The target is the proteinase inhibitor I42 chagasin domain-containing protein from Butyrivibrio.

Target sequence: MKKVKSLIAILSIFMLITACGKSEPQTMTLSFESNHTTGYSWTATQNPELFTITDEYIENEHEEGMTGVGGQQVFLLLPNEQGTCEITFTYARSWEQTEADTTVSYTVEIDENKHIKVLSSKLAGGDDINSIPQIPNPVIE

Starting minibinder sequence: NEEEEEDEEEEEESKRELARLRAELKALKKLLKSGKGDKKKIIKKIFRVGIAILKIKRRRYFRRQRQQQ

This is the structural model for those sequences.
């Protein structure tokens, strides 16, 4: 056993320990425009399953009067494991799902500290009446 | 002018509230990681803080868009 090799190995371990400063897991929040009075809603799938996903519909806070006023369907994604995942959001009627339904997909990477990076996003399907005008920007905190 | 002063005051209040919400979010994340307490209730609180942050960021965004017109 050589003392120099042992010292270098100890320093490398120490540097890894000190360089591995702890930071908290991130969260990812997405808000989709939705008018649930039309029977349409967003559903989320993920492949593979790396997130805990929770959502709520929130009626637009200051819109009053007319029936059929829209709202936001807000999703919270909590990372459970590291890896790469494709998350697909589909806007469809619960009784009728078609290939023309609007989908928004995100390819995300979760690192060992459960930090989230969006690698790409894609919008597909839908029509102007029931589609969003743009891909929602995730809020990562 | 008066409108410009009001926008600056609203922006500063948004910054303060955002800082408060982010501090709360950080505390909730630590609580969730600790395994203490009711996990479902903690996640619901995280969710509501996330919504509040999102609303502030939307208001700031639309205010800036109006100012650029």
């Amino acid at each position: 056993m050589k003392k120099v090799k042992s010292l270098i190995a100890i320093l490398s371990i120490f540097m890894l320990i000190t360089a591995c400063g702890k930071s908290e897991p991130q969260t990812m929040t997405l808000s989709f425009e939705s008018n649930h009075t039309t029977g349409y809603s967003w559903t989320a799938t993920q492949n593979p399953e790396l997130f805990t996903i929770t959502d709520e519909y929130i009626e637009n806070e200051h819109e009053e009067g007319m029936t059929g006023v829209g709202g936001q369907q807000v999703f919270l994604l909590l990372p459970n494991e590291q890896g790469t995942c494709e998350i697909t959001f589909t806007y469809a009627r619960s009784w009728e799902q078609t290939e023309a339904d609007t989908t928004v997909s995100y390819t995300v990477e979760i690192d060992e500290n459960k930090h989230i990076k969006v690698l790409s996003s894609k919008l597909a399907g839908g029509d102007d009446i029931n589609s969003i005008p743009q891909i929602p920007n995730p809020v990562i905190e | 002018n008066e409108e410009e002063e009001e926008d600056e005051e609203e922006e500063e209040e948004s910054k303060r509230e955002l800082a408060r919400l982010r501090a709360e979010l950080k505390a909730l994340k630590k609580l969730l990681k600790s395994g203490k307490g009711d996990k479902k209730k903690i996640i619901k609180k995280i969710f509501r803080v996330g919504i509040a942050i999102l609303k502030i960021k939307r208001r700031r965004y639309f205010r800036r868009q109006r100012q650029q017109q």

All structures and binding changes here come from a model's predictions for each variant, not from measurement.

## Step 1: Lys26 and Ile46

What happens with histidine in place of Lys26, on the binder's first helix, and arginine in place of Ile46, on its second?

The pair ranks far lower than the starting design, which remains the current lead. Lys26 lies against the target's Glu24 and Ile46 against its Leu76, but the variant cannot be placed reliably. A charged arginine plausibly suits that leucine poorly, though either swap could be responsible.

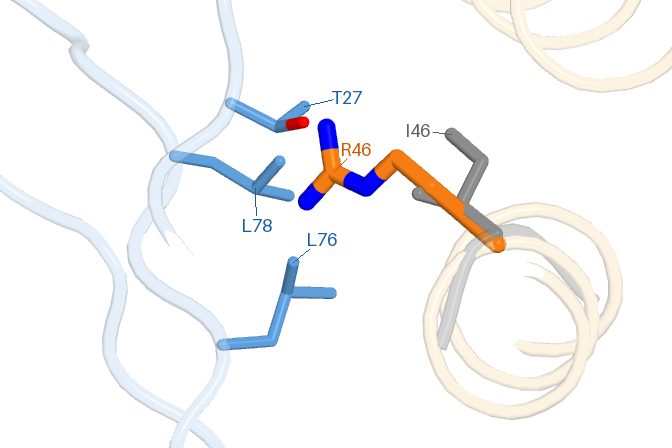
Arginine in place of Ile46 is overlaid on the earlier pose near target Thr27, Leu76 and Leu78, with the old side chain gray, the new one orange and target residues blue. These views use one predicted model apiece and draw its polar contacts as dashes; the text follows the consensus of the predictions, so the two can differ.

## Step 2: Arg22

How does the binder fare with lysine in place of Arg22, on the first helix?

It scores far below the current lead. Arg22 forms a salt bridge with the target's Glu141, and with lysine no dependable binding pose emerges. Positive charge alone seems insufficient, perhaps because arginine reaches farther and offers more hydrogen bonds.

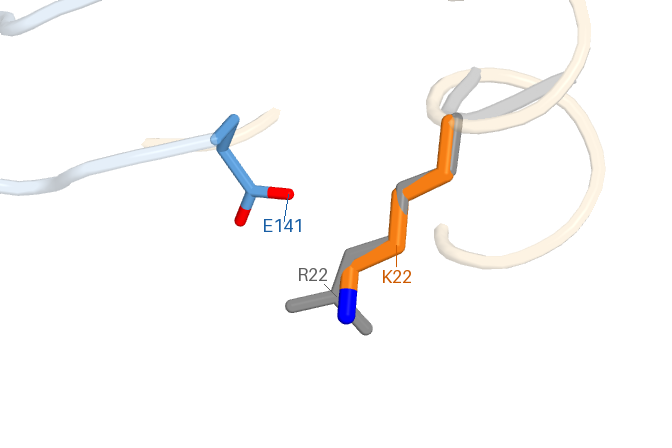
Lysine in place of Arg22 is overlaid on the earlier pose beside target Glu141.

## Step 3: Ile43 and Phe47

What about two swaps on the second helix, lysine in place of Ile43 and leucine in place of Phe47?

The ranking is essentially unchanged, so neither is kept. Lys43 preserves isoleucine's contact with the target's Leu78 and also reaches its Thr52. Leu47 covers the same target strand residues as phenylalanine: Thr54, Asp55, Glu56, Val74 and Leu76. The binder's Ile51 also picks up target Val74. The packing survives, although a tie could hide opposing effects.

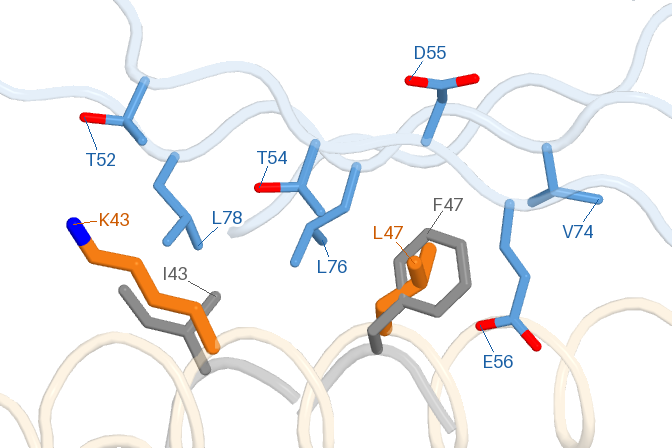
Lysine in place of Ile43 and leucine in place of Phe47 appear with target residues including Thr52, Thr54, Leu76 and Leu78.

## Step 4: Ile43

Does leucine in place of Ile43 make a difference?

This swap is expected to hurt, and it is dropped. Isoleucine rests on the target's Leu78, whereas the variant's position is uncertain. Lost hydrophobicity is an unlikely cause, since the two are isomers and lysine is tolerated here alongside Leu47. Shape may matter, but the contacts do not settle it.

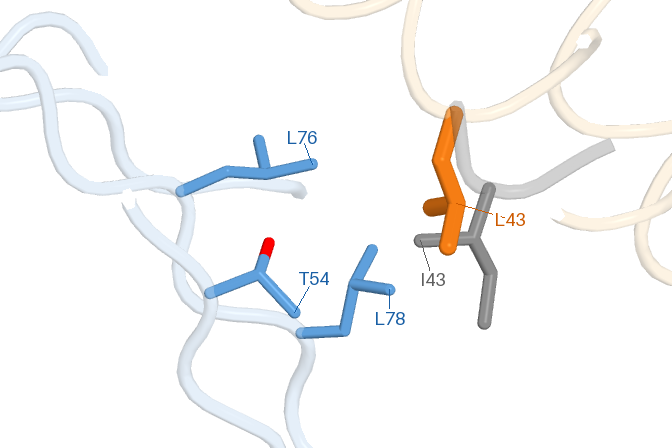
Leucine in place of Ile43 is shown with target Thr54, Leu76 and Leu78.

## Step 5: Phe47

What follows from lysine in place of Phe47?

It is predicted to destabilize the complex greatly, so Phe47 stays. The ring covers a target patch that includes Val74 and Leu76, and the variant finds no convincing pose. Although the target's acidic Asp55 and Glu56 are close, burying a charge against the nonpolar part of the patch probably costs more than they repay.

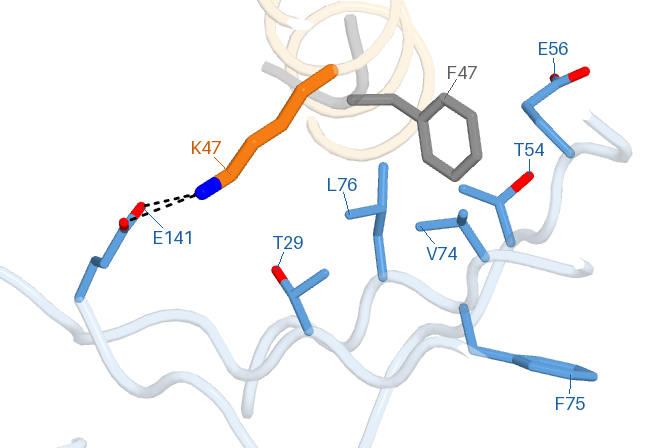
Lysine in place of Phe47 is shown among target residues including Thr54, Glu56, Val74 and Leu76.

## Step 6: Arg58

Farther along the second helix, where does tyrosine in place of Arg58 leave the design?

It ranks lower and is set aside. Arginine only grazes the target's Gln72, and tyrosine only grazes its Ser31. Elsewhere, binder Lys29, Leu32 and Lys55 gain contacts with target Gln26, Leu78 and Ile58, respectively. These gains leave the decline unexplained, a reminder that more contact need not mean a better prediction.

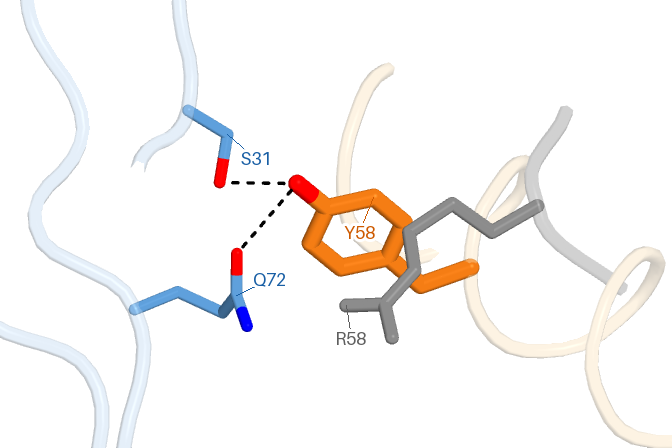
Tyrosine in place of Arg58 appears with target Ser31 and Gln72.

## Step 7: Leu32

What is the effect of glycine in place of Leu32, on the first helix?

The swap is computed to be strongly unfavorable, and leucine stays. Leu32 merely brushes the target's Leu78, yet without it the binder has no reliable placement. Glycine makes a backbone more flexible, so a weakened helix is a likelier explanation than the loss of that light contact.

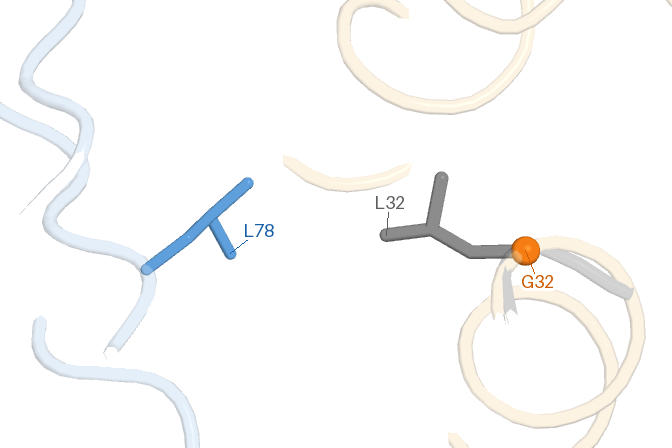
Glycine in place of Leu32 is overlaid on the earlier pose near target Leu78.

## Step 8: Lys29 and Phe47

How do leucine in place of Lys29 and tyrosine in place of Phe47, one on each helix, perform together?

They score far below the current lead and are discarded. Lys29 lies along the target's Glu24 and Thr27 and hydrogen bonds to the backbone of its Pro25 and Glu141. Leucine's side chain cannot make such bonds, while tyrosine brings a hydroxyl to a partly nonpolar patch. The new pose is too uncertain to interpret, and either swap may be at fault.

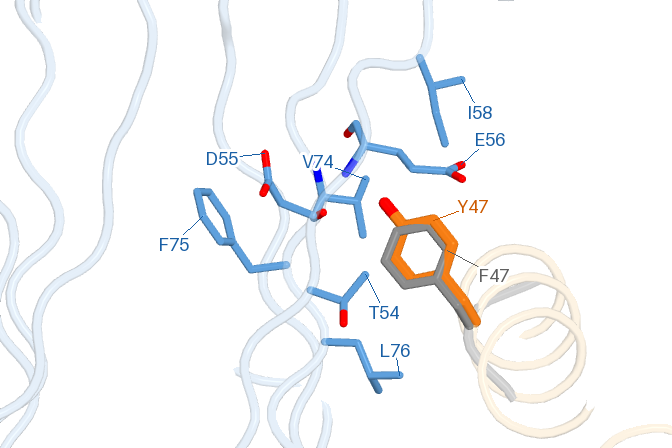
Tyrosine in place of Phe47 is overlaid on the earlier pose with target residues including Thr54, Glu56, Val74 and Leu76.

## Step 9: Phe47

And glutamine in place of Phe47?

This ranks far lower, leaving the current lead unchanged. Phenylalanine's seat across the target's strands gives way to an ill-defined pose. Glutamine is polar but uncharged, so together with the lysine result it suggests that this position needs a hydrophobic side chain, and that neutrality is not enough.

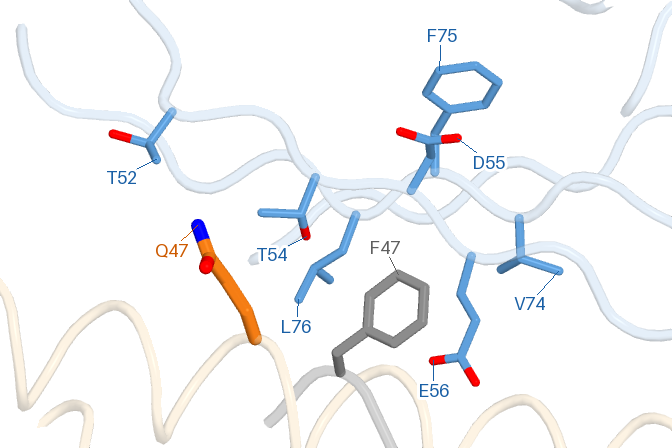
Glutamine in place of Phe47 appears with target residues including Thr54, Asp55, Glu56, Val74 and Leu76.

## Step 10: Arg22

What does glutamate in place of Arg22 do?

It is expected to hurt badly, so arginine remains. Glutamate cannot form the salt bridge with the target's Glu141 and would probably repel it, and no trustworthy pose results. Since lysine also fares poorly, both the charge and the geometry of arginine appear to count.

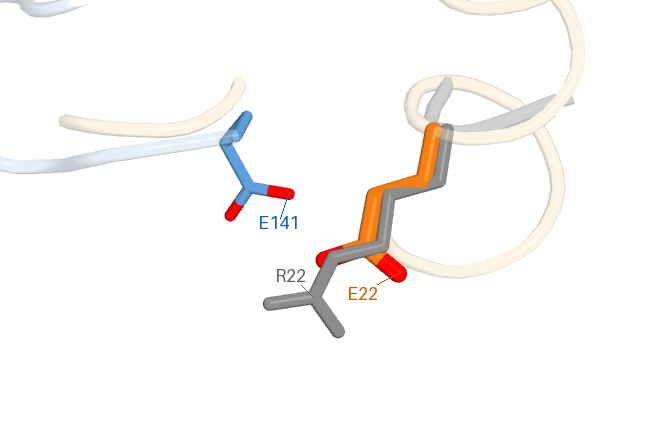
Glutamate in place of Arg22 is overlaid on the earlier pose beside target Glu141.

## Step 11: Lys15 and Lys33

What comes of leucine in place of Lys15 and glutamate in place of Lys33, both on the first helix?

The pair ranks far higher and becomes the current lead. Neither lysine has a lasting contact with the target. Leu15 has none either, while Glu33 settles against the target's Pro25. That contact hardly explains so large a gain. Leucine may steady the helix, or reduced positive charge may suit this lysine-rich binder, but neither swap can be credited alone.

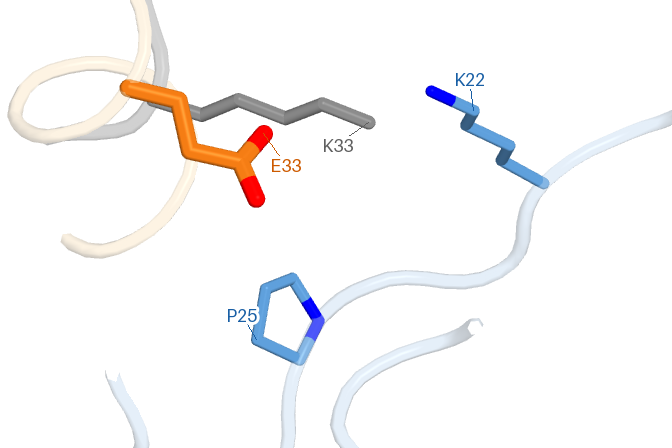
Glutamate in place of Lys33 is shown with target Lys22 and Pro25.

## Step 12: Ile46

With Leu15 and Glu33 carried forward, how does methionine in place of Ile46 compare?

It is predicted to destabilize the complex severely and is not kept. Isoleucine sits against the target's Leu76, while the methionine variant cannot be positioned with confidence. Both residues are hydrophobic, so the site may depend on isoleucine's compact, branched shape.

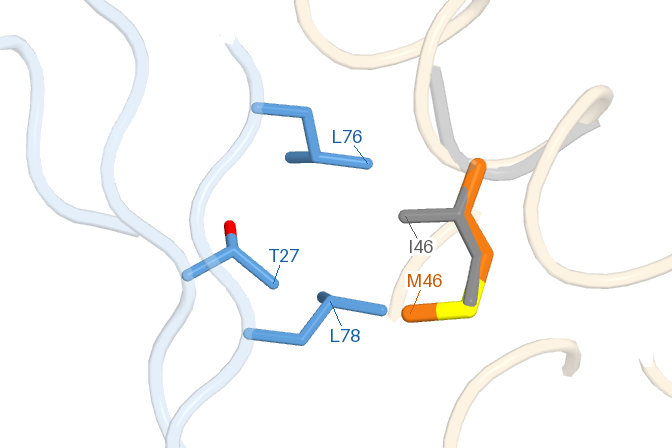
Methionine in place of Ile46 is overlaid on the earlier pose near target Thr27, Leu76 and Leu78.

## Step 13: Gly50

Does alanine in place of Gly50, within the second helix, change the prediction?

The swap is computed to be favorable and joins the current lead. Glycine just skims the target's Thr29, and alanine lightly meets both that residue and target Leu76. The added methyl group may fill a little space, and alanine's preference for helices may firm up the segment carrying the neighboring interface residues.

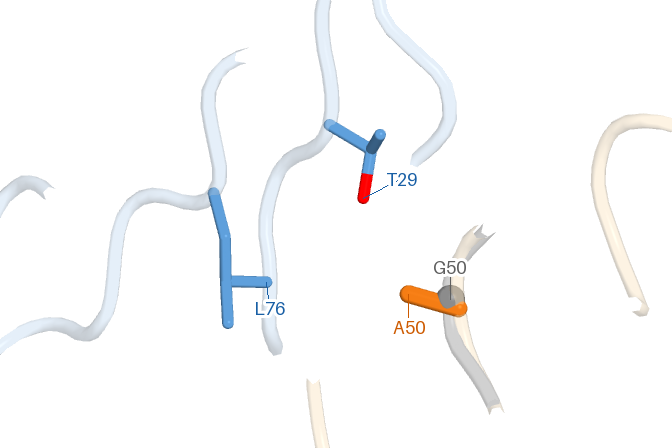
Alanine in place of Gly50 appears with target Thr29 and Leu76.

## Step 14: Lys29 and Leu54

What if the first helix has alanine in place of Lys29, and the second has phenylalanine in place of Leu54?

The variant scores far below the current lead, and both swaps are dropped. Lys29 contacts the target's Glu24 and hydrogen bonds to the backbone of its Pro25 and Glu141, whereas alanine scarcely reaches Pro25. Leu54 brushes target Ser31 and Val139, while phenylalanine presses against target Ser31 and Gln72. The binder's Glu33 also gains a salt bridge with target Lys114. The lost hydrogen bonds plausibly outweigh these gains, as step 8 also suggests, but Lys29 is never changed alone.

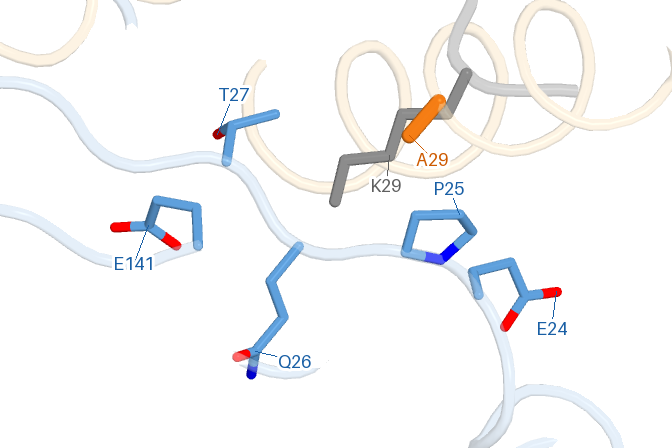
Alanine in place of Lys29 is shown with target Glu24, Pro25, Gln26, Thr27 and Glu141.

## Step 15: Phe47

How does leucine in place of Phe47 do as a single swap?

It scores above the current lead and is adopted. Leucine keeps the contacts with target Thr54, Asp55, Glu56 and Leu76 but gives up Val74. The binder's Ile51 now meets target Val74 and Glu56, and its Ile43 reaches target Thr54. A smaller hydrophobic side chain may let these neighbors settle closer. The tie in step 3 could reflect either the accompanying Lys43 or the earlier background.

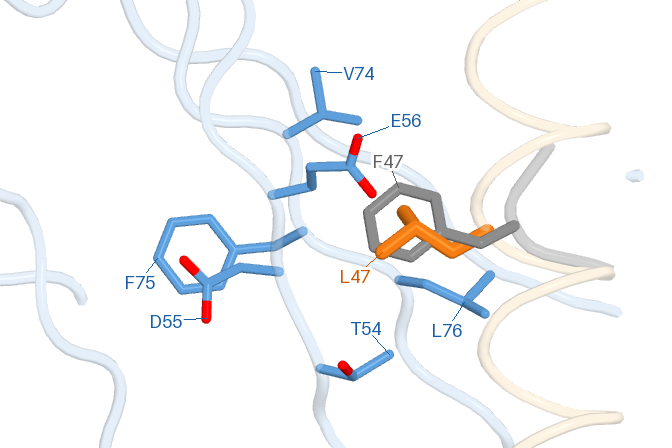
Leucine in place of Phe47 appears with target residues including Thr54, Glu56, Val74 and Leu76.

## Step 16: Leu54

What results from methionine in place of Leu54?

The two designs rank about level, so leucine stays. In the current lead, Leu54 rests on the target's Thr29 and Val139. Methionine keeps Val139 and trades Thr29 for target Ser31 and Val74, while binder Ile51 loses its contact with target Glu56. The gains and losses seem to cancel.

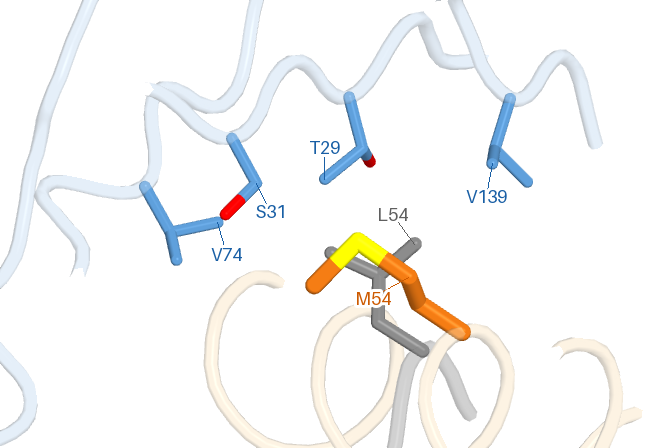
Methionine in place of Leu54 is shown with target Thr29, Ser31, Val74 and Val139.

## What the predictions favor

The best design overall is the one from step 15, which ranks far higher than the start and has a confidently predicted interface. It carries leucine in place of Lys15, glutamate in place of Lys33, leucine in place of Phe47 and alanine in place of Gly50.

Final sequence: NEEEEEDEEEEEESLRELARLRAELKALKKLLESGKGDKKKIIKKILRVAIAILKIKRRRYFRRQRQQQ

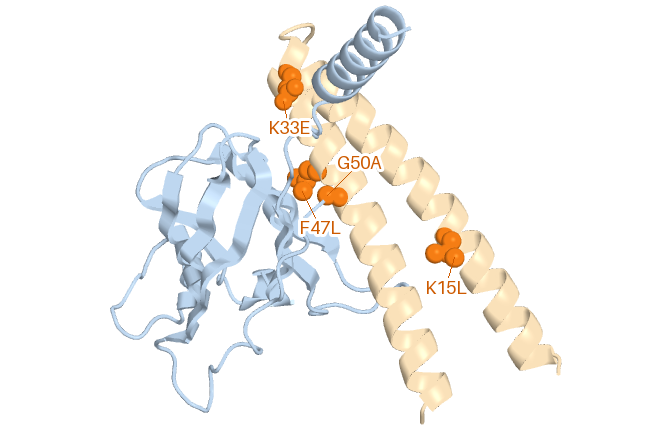
The final complex shows the target in pale blue and the binder in pale orange, with side chains that differ from the start as orange spheres.

Against the target's loops, the predictions favor long, positive side chains on the binder's first helix. Arg22 pairs with target Glu141, and Lys29 pairs with target Glu24 while hydrogen bonding to the target backbone. Binder Leu25 and Lys26 add packing, and Leu15 and Glu33 are favored as a pair.

Against the target's strands, they favor branched hydrophobic residues on the second helix: Ile43 on target Leu78, Ile46 on target Leu76, and Leu47 across target Thr54, Asp55, Glu56 and Leu76. The binder's Ile51 extends this surface and its Arg48 forms a salt bridge with target Glu56, though neither is varied. Alanine is preferred to glycine at binder position 50, and position 54 accepts leucine or methionine.

The binder swaps to avoid, by these predictions, are lysine or glutamine at 47, glycine at 32, glutamate at 22 and tyrosine at 58. Even close substitutes call for care, since lysine at 22, leucine at 43 and methionine at 46 are all expected to hurt.